# Fitting a minibinder to a winged helix-turn-helix regulator

The surface covered by this binder runs along a helix, across neighboring strands and out onto a loop. It is rich in arginine, with threonines, a tyrosine and small nonpolar patches between the positive charges. It belongs to a bacterial winged helix-turn-helix transcriptional regulator.

Target sequence: MSSVPRPCVCTTVRRASRILARAFDACLESAGLNVTQLAVLRAIQRHPGEPLSRVAQDLCMDRTSLYRAVTPMQRDGWVRVSTGADARSRAAKLTSRGCHVLEAADPTWGRLQTDIVERFGRDKWALLIAELERLAACTELSTSA

The starting design was a 78-residue minibinder that met this surface with its second and third helices.

Starting sequence: GKLTLEEASAKLEAEFEAAAKKYKDKKEFADALWNIFMKYFEILSNQAENEDDEENLKEFSEYFDDLSDQFLDDFDNQ

Structure prediction before any mutation:
């Protein structure tokens, strides 16, 4: 009835996400990947041989966005996608090359991650994680993250 | 130019039909279907410039899922 609370929760989170992604993409460029690819490789590593739909679910990515990330990584031999236990599913696993890419990228990612978290405050970061989880749960329509 | 959603879909189906004649093993057939899809998906993705193109990628992905299910069902029945 009164005024709608502002600013928009979606826009606020999306702006922060885009700013952070640009910074991580720039630092990861020397390792030959972007932060989305890094996230996908890590998700596949956590769920080796599981369906791509599980990877998409884990990352809260739509199918098309996941396929766009996977296409160059499959072409470059970082990821192997093959028929899963169910012929209708696609299973993904890291190749030896994919594992090496992930290992090589980790220190570069780690330096920026550490710098940001220390500048922001380690305790404040832990609190923000919990607040973001609680904010997402307020939708009641999705629990994907 | 530019590959349309309709052209990509027609090419996908034609290559699925050819693959169905070529492969005797179901997993090899399913792998072939995925690789055919990825070929055209990469083309559409690289040429995407606007929201209509992004919607076409989504529709193409959904079409692939439906078409591959159909061909896999037919594979079992033939």
């Amino acid at each position: 009835m009164s005024s709608v609370p502002r600013p928009c929760v979606c826009t606020t989170v999306r702006r922060a996400s885009r700013i952070l992604a640009r910074a991580f993409d720039a630092c990861l460029e020397s390792a030959g990947l972007n932060v989305t690819q890094l996230a996908v490789l890590r998700a596949i590593q956590r769920h080796p041989g599981e369906p791509l739909s599980r990877v998409a679910q884990d990352l809260c990515m739509d199918r098309t966005s996941l396929y766009r990330a996977v296409t160059p990584m499959q072409r470059d031999g970082w990821v192997r996608v093959s028929t899963g236990a169910d012929a209708r599913s696609r299973a993904a696993k890291l190749t030896s090359r994919g594992c090496h890419v992930l290992e090589a990228a980790d220190p570069t990612w780690g330096r920026l991650q550490t710098d940001i978290v220390e500048r922001f405050g380690r305790d404040k970061w832990a609190l923000l994680i919990a607040e973001l989880e609680r904010l997402a749960a307020c939708t009641e329509l999705s629990t994907s993250a | 130019g530019k590959l349309t959603l309709e052209e990509a879909s027609a090419k996908l189906e034609a290559e699925f039909e050819a693959a169905a004649k070529k492969y005797k093993d179901k997993k090899e057939f399913a792998d072939a279907l995925w690789n055919i899809f990825m070929k055209y998906f990469e083309i559409l993705s690289n040429q995407a410039e606007n929201e209509d193109d992004e919607e076409n990628l989504k529709e193409f992905s959904e079409y692939f899922d439906d078409l591959s299910d159909q061909f896999l069902d037919d594979f079992d029945n033939q």

All structures and binding effects described here are computed predictions, and experiments might tell a different story. Each variant carried one substitution and was compared with the parent sequence, meaning the best design up to that point. Substitutions always refer to the binder.

## The target's loop

D73E, on the binder's third helix, left predicted binding about the same. D73 had formed a salt bridge with R88 in the target's loop, whereas the longer glutamate found no lasting partner. That pairing may have been dispensable because binder D69 also paired with R88. The parent sequence kept D73.

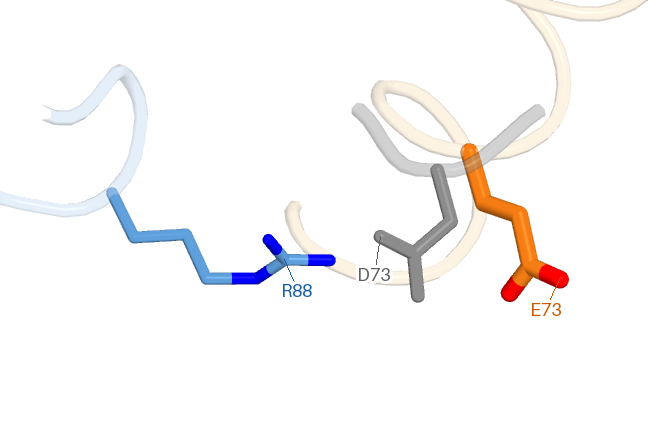
D73E beside target R88, with the old side chain in gray, the new one in orange and the target residue in blue. Only one of the repeated predictions is pictured each time, with dashes for its possible hydrogen bonds; the discussion ignores those that don't recur across predictions.

## The face of the second helix

M38W, in the middle of the second helix, was predicted to weaken binding. Methionine had rested against target T71, and tryptophan spread across Y67, V70, T71 and Q74. However, binder W34 and N35 lost their hydrogen bonds to target Q74. The large ring probably gained its surface at its neighbors' expense, and it was not kept.

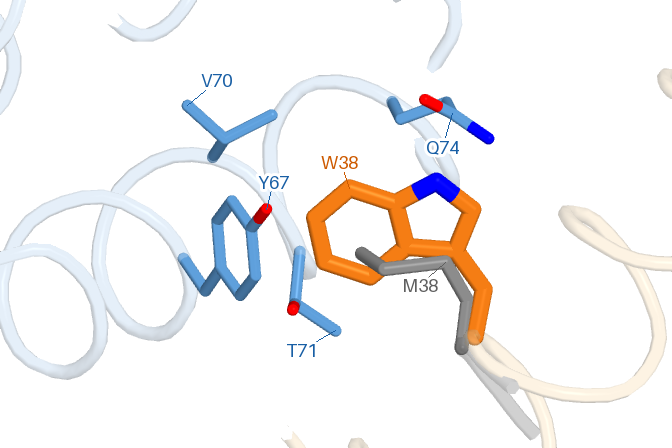
M38W with target Y67, V70, T71 and Q74.

The F37M variant ranked about level with the parent sequence, which stayed in place. Phenylalanine had lain against target Y67, while methionine only grazed target R90. Binder F41 also picked up a contact with target T71, which may have offset the loss.

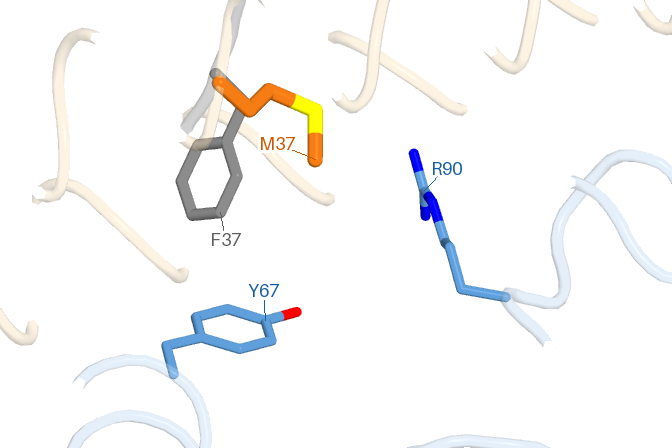
F37M with target Y67 and R90.

Computed binding went down with S45H, farther along the same helix. The serine's hydrogen bond to target R68 gave way to histidine packing against that arginine, and binder N35 lost its hydrogen bond to target Q74. A ring may fit here less comfortably than a small side chain, though the contacts do not settle the cause. S45 stayed.

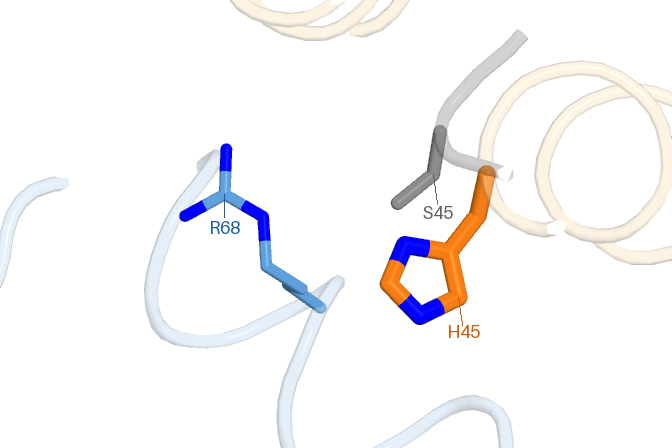
S45H beside target R68.

W34Y had a negative predicted effect and was set aside. Tryptophan had bridged the target's helices and strands, touching L52, Y67, V81 and R90 while hydrogen bonding to Q74. Tyrosine kept that bond and the V81 and R90 contacts, but apparently was too small to cover L52 and Y67 as well. The bond from binder N35 to target Q74 also disappeared.

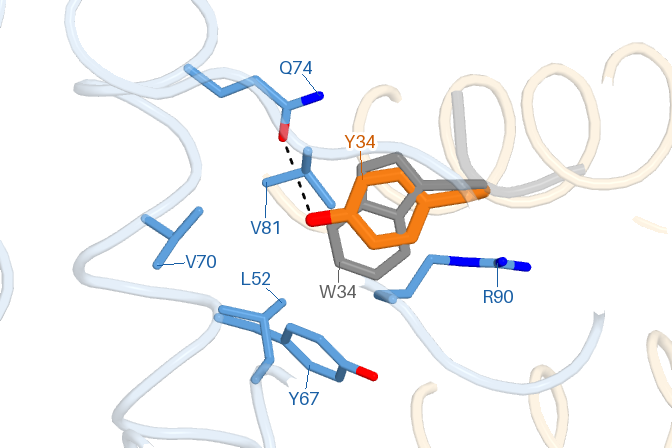
W34Y among target L52, Y67, V70, Q74, V81 and R90.

With E42F, computed binding was essentially unchanged. Glutamate had touched target T71 and R75 and formed a salt bridge with the arginine. Phenylalanine gave up the charge pairing but lay against T71, P72 and R75, while binder F41 also reached T71. Added packing may have balanced the lost attraction. E42 remained in the parent sequence.

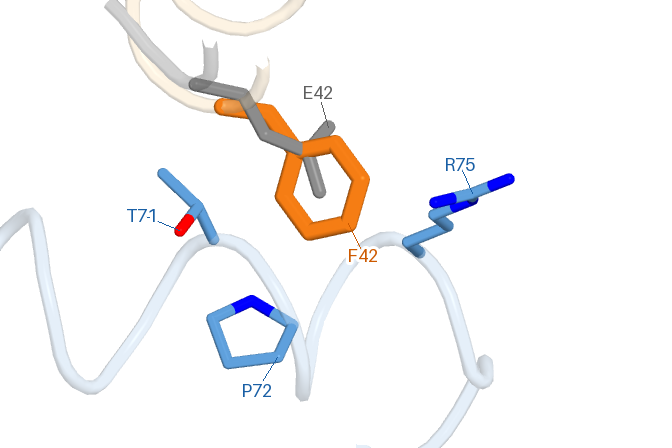
E42F with target T71, P72 and R75.

M38T was predicted to strengthen binding. Threonine sat against target T71 just as methionine had, and binder E42 lost its contact with T71, so the contacts offer no clear explanation. Together with the tryptophan result, this suggests that a compact side chain suits the position. T38 was carried forward in the new parent sequence.

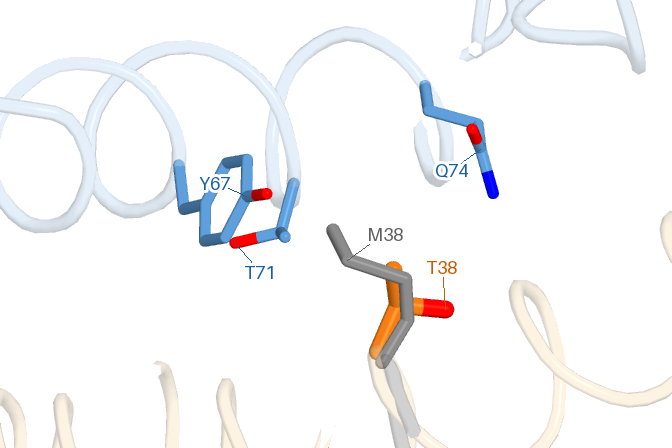
M38T with target Y67, T71 and Q74.

W34Y, now tried alongside T38, ranked lower than this new parent sequence. Tyrosine again held on to target V81 and R90 while losing L52 and Y67, and this time it also lacked the hydrogen bond to Q74. Seeing the loss in both backgrounds supports the idea that the breadth of the tryptophan ring mattered. W34 was retained.

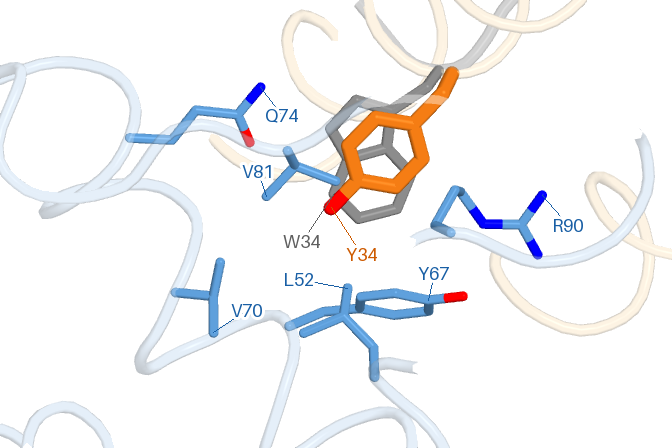
W34Y with target L52, Y67, V70, Q74, V81 and R90 around it.

## Along the third helix

The L57I variant ranked higher and became the parent sequence. Leucine and isoleucine alike only brushed target T64 and R68, so the visible changes lay nearby. Binder S61 gained packing against T64, and binder S45 traded a hydrogen bond to R68 for packing against it. Isoleucine branches closer to the backbone, which may have adjusted how these neighbors met the target.

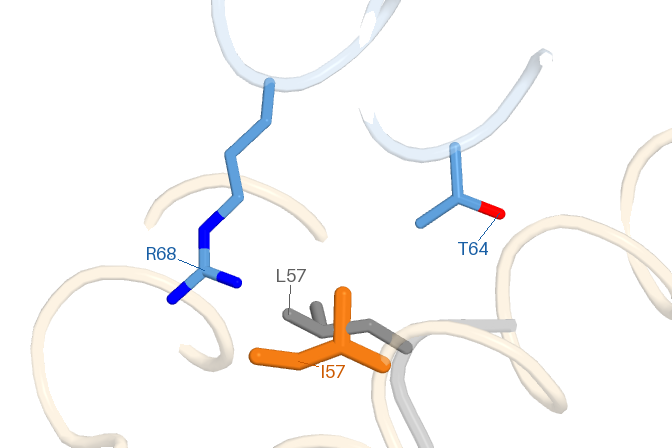
L57I near target T64 and R68.

D66E made no appreciable difference to predicted binding and was not adopted. Neither aspartate nor glutamate held a persistent contact with the target from this position. Lengthening the side chain while preserving its charge presumably changed little that the target could sense.

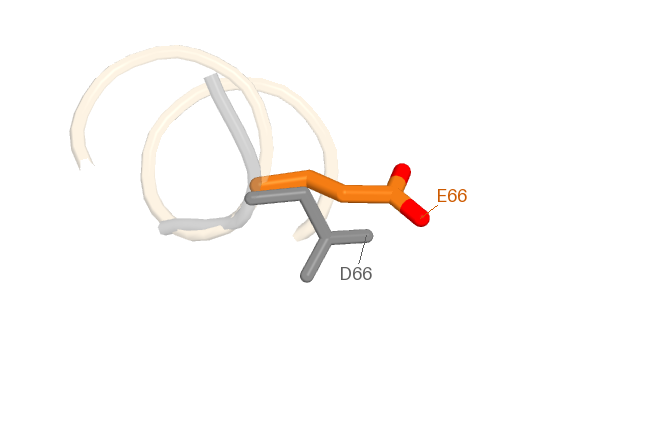
D66E, with no target residue close enough to be drawn.

## Around the arginines of the target helix

Back on the second helix, E42W lowered computed binding. Tryptophan touched target P72 and R75 but could not replace the glutamate's salt bridge to R75. Lost charge alone is an incomplete explanation, since phenylalanine had been tolerated in an earlier parent sequence. Tryptophan lacked phenylalanine's contact with target T71 and may have compensated less well. E42 stayed.

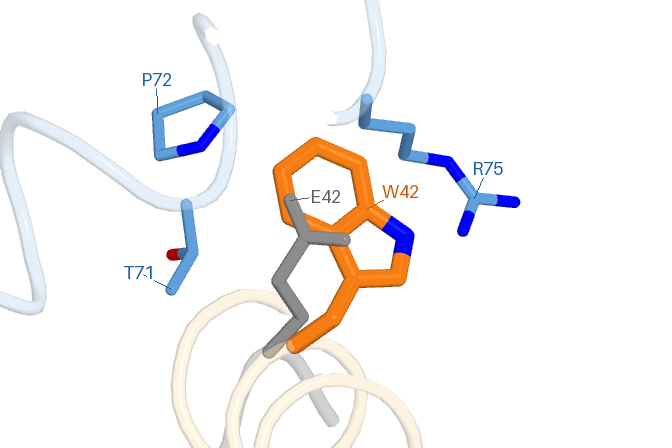
E42W with target T71, P72 and R75.

The predicted effect of E54Q, on the third helix, was negative. Glutamate had made a salt bridge with target R68, and glutamine reduced this to a hydrogen bond. Because these side chains are nearly the same size and shape, the comparison points to the negative charge as the useful feature. The parent sequence kept its glutamate.

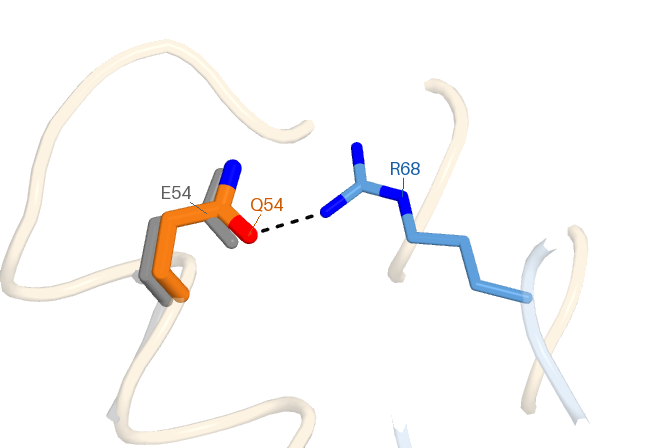
E54Q beside target R68.

S61V ranked about the same as the parent sequence and was not carried forward. Serine had hydrogen bonded to target T64 and touched both T64 and Y67. Valine, which has no hydroxyl, leaned on R63 and Y67 instead. Hydrogen bonds from binder S45 to target R68 and from binder D65 to target Y67 also went, so nonpolar contact may have made up for some polar bonding.

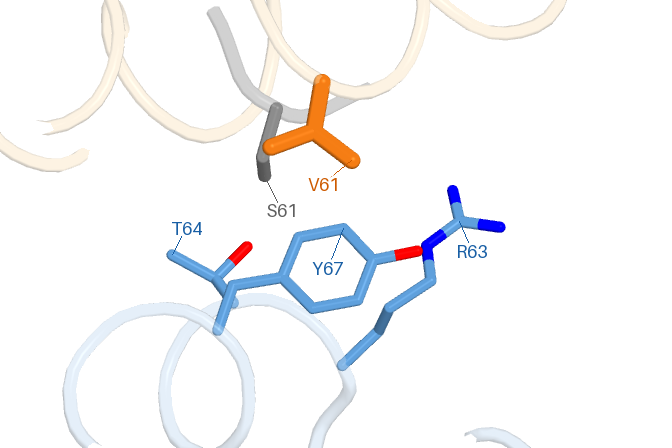
S61V with target R63, T64 and Y67.

## The strands and the neighboring helix surface

D31Y, on the second helix, ranked worse, so D31 stayed. Aspartate had tied the binder to target T83 through hydrogen bonds involving both backbone and side chain. Tyrosine replaced these with packing against target V81 and S82, and binder A30 shifted its contact from T83 to A87. A new bond from binder K27 to the backbone of target G84 apparently could not make up for the lost polar fit.

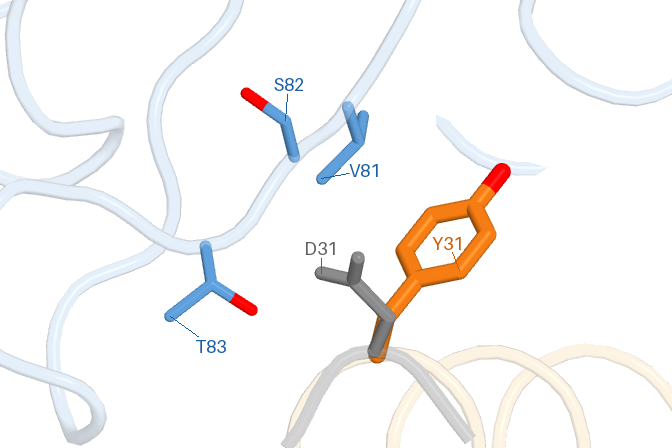
D31Y with target V81, S82 and T83.

Predicted binding held steady with D65I, on the third helix. Aspartate had formed a salt bridge with target R63 and a hydrogen bond with target Y67, whereas isoleucine preserved only the packing against R63. Polar groups must shed water to pair up, so these bonds may have brought little net benefit. The parent sequence was unchanged.

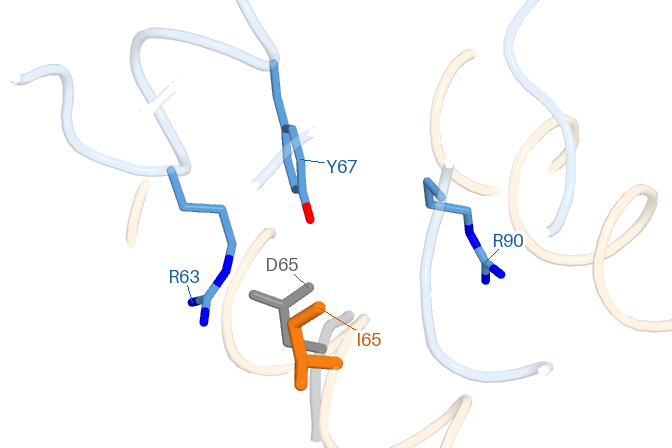
D65I with target R63, Y67 and R90.

W34F was predicted to weaken binding and was dropped. Phenylalanine retained the contacts with target Y67, V81 and R90, but it missed L52 and had no donor for a hydrogen bond to Q74. Every smaller ring tried here lost L52, whichever other contacts survived. This suggests that tryptophan's full reach was what set it apart.

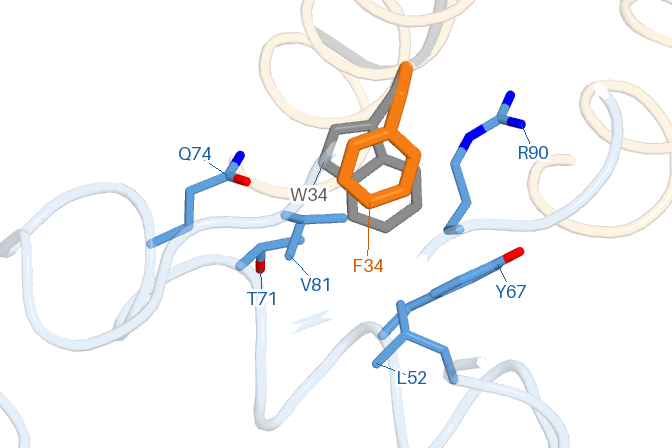
W34F among target L52, Y67, T71, Q74, V81 and R90.

## The middle of the target helix

With E54L, computed binding fell, and E54 was retained. The salt bridge to target R68 vanished, leaving leucine in only glancing contact with the arginine, and binder S45 stopped packing against R68 too. Both a polar and a nonpolar neutral replacement had now ranked lower, which strengthens the case for a negative charge here.

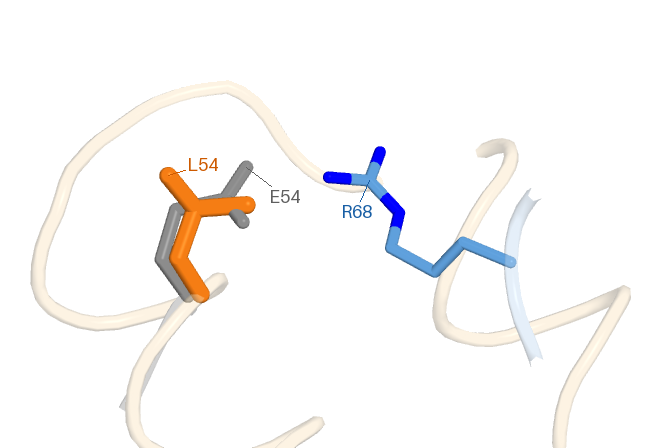
E54L beside target R68.

F41D, on the second helix, ranked below the parent sequence and was not kept. The phenyl ring had covered target T64, Y67, R68 and T71, while aspartate made only a hydrogen bond to T71. Despite its charge, it formed no salt bridge with R68. Contacts gained elsewhere, including binder I57 with target R68 and binder F64 with target Y67, seemingly could not replace the broad aromatic surface.

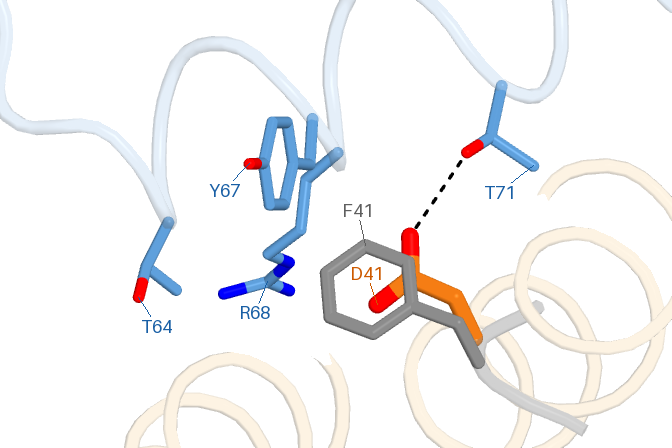
F41D with target T64, Y67, R68 and T71.

## The whole interface

The best design carried M38T+L57I. It ranked far better than the starting design, and its interface was predicted with confidence.

Final sequence: GKLTLEEASAKLEAEFEAAAKKYKDKKEFADALWNIFTKYFEILSNQAENEDDEENIKEFSEYFDDLSDQFLDDFDNQ

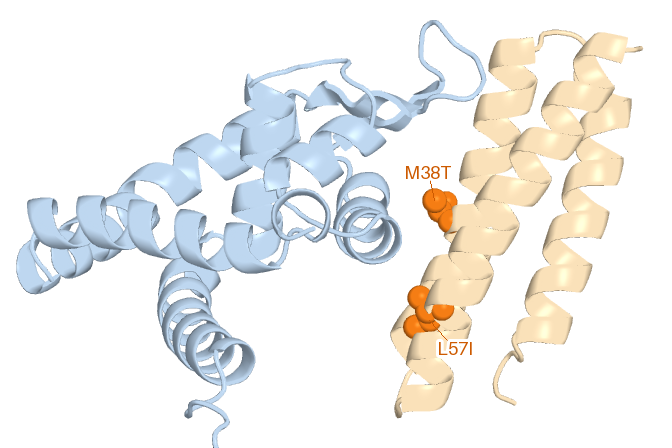
The final complex, with the target in pale blue, the binder in pale orange and the side chains changed by M38T+L57I as orange spheres.

## What this target wants from a binder

The predictions favor an aromatic center on the binder's second helix. Tryptophan at position 34 spans the target's helices and strands, and phenylalanine at 41 covers the helix surface around target Y67. On either side, they favor specific polar partners: aspartate at 31 to hydrogen bond with target T83, and glutamate at 54 to pair with target R68.

Near these anchors, modest side chains fared best. The predictions prefer threonine at binder position 38, isoleucine over leucine at 57, and serine over histidine at 45. Positions 37, 61, 65, 66 and 73 tolerated the substitutions tried, and 42 accepted phenylalanine. Even on this arginine-rich surface, then, salt bridges differed in value: those from binder D65 and D73 could each be lost with little predicted cost, unlike the one from E54.

The changes to avoid, by these predictions, are shrinking the binder's W34, swapping the F41 ring for a small acid, neutralizing E54, and adding bulk in the form of tyrosine at 31, histidine at 45, or tryptophan at 38 or 42.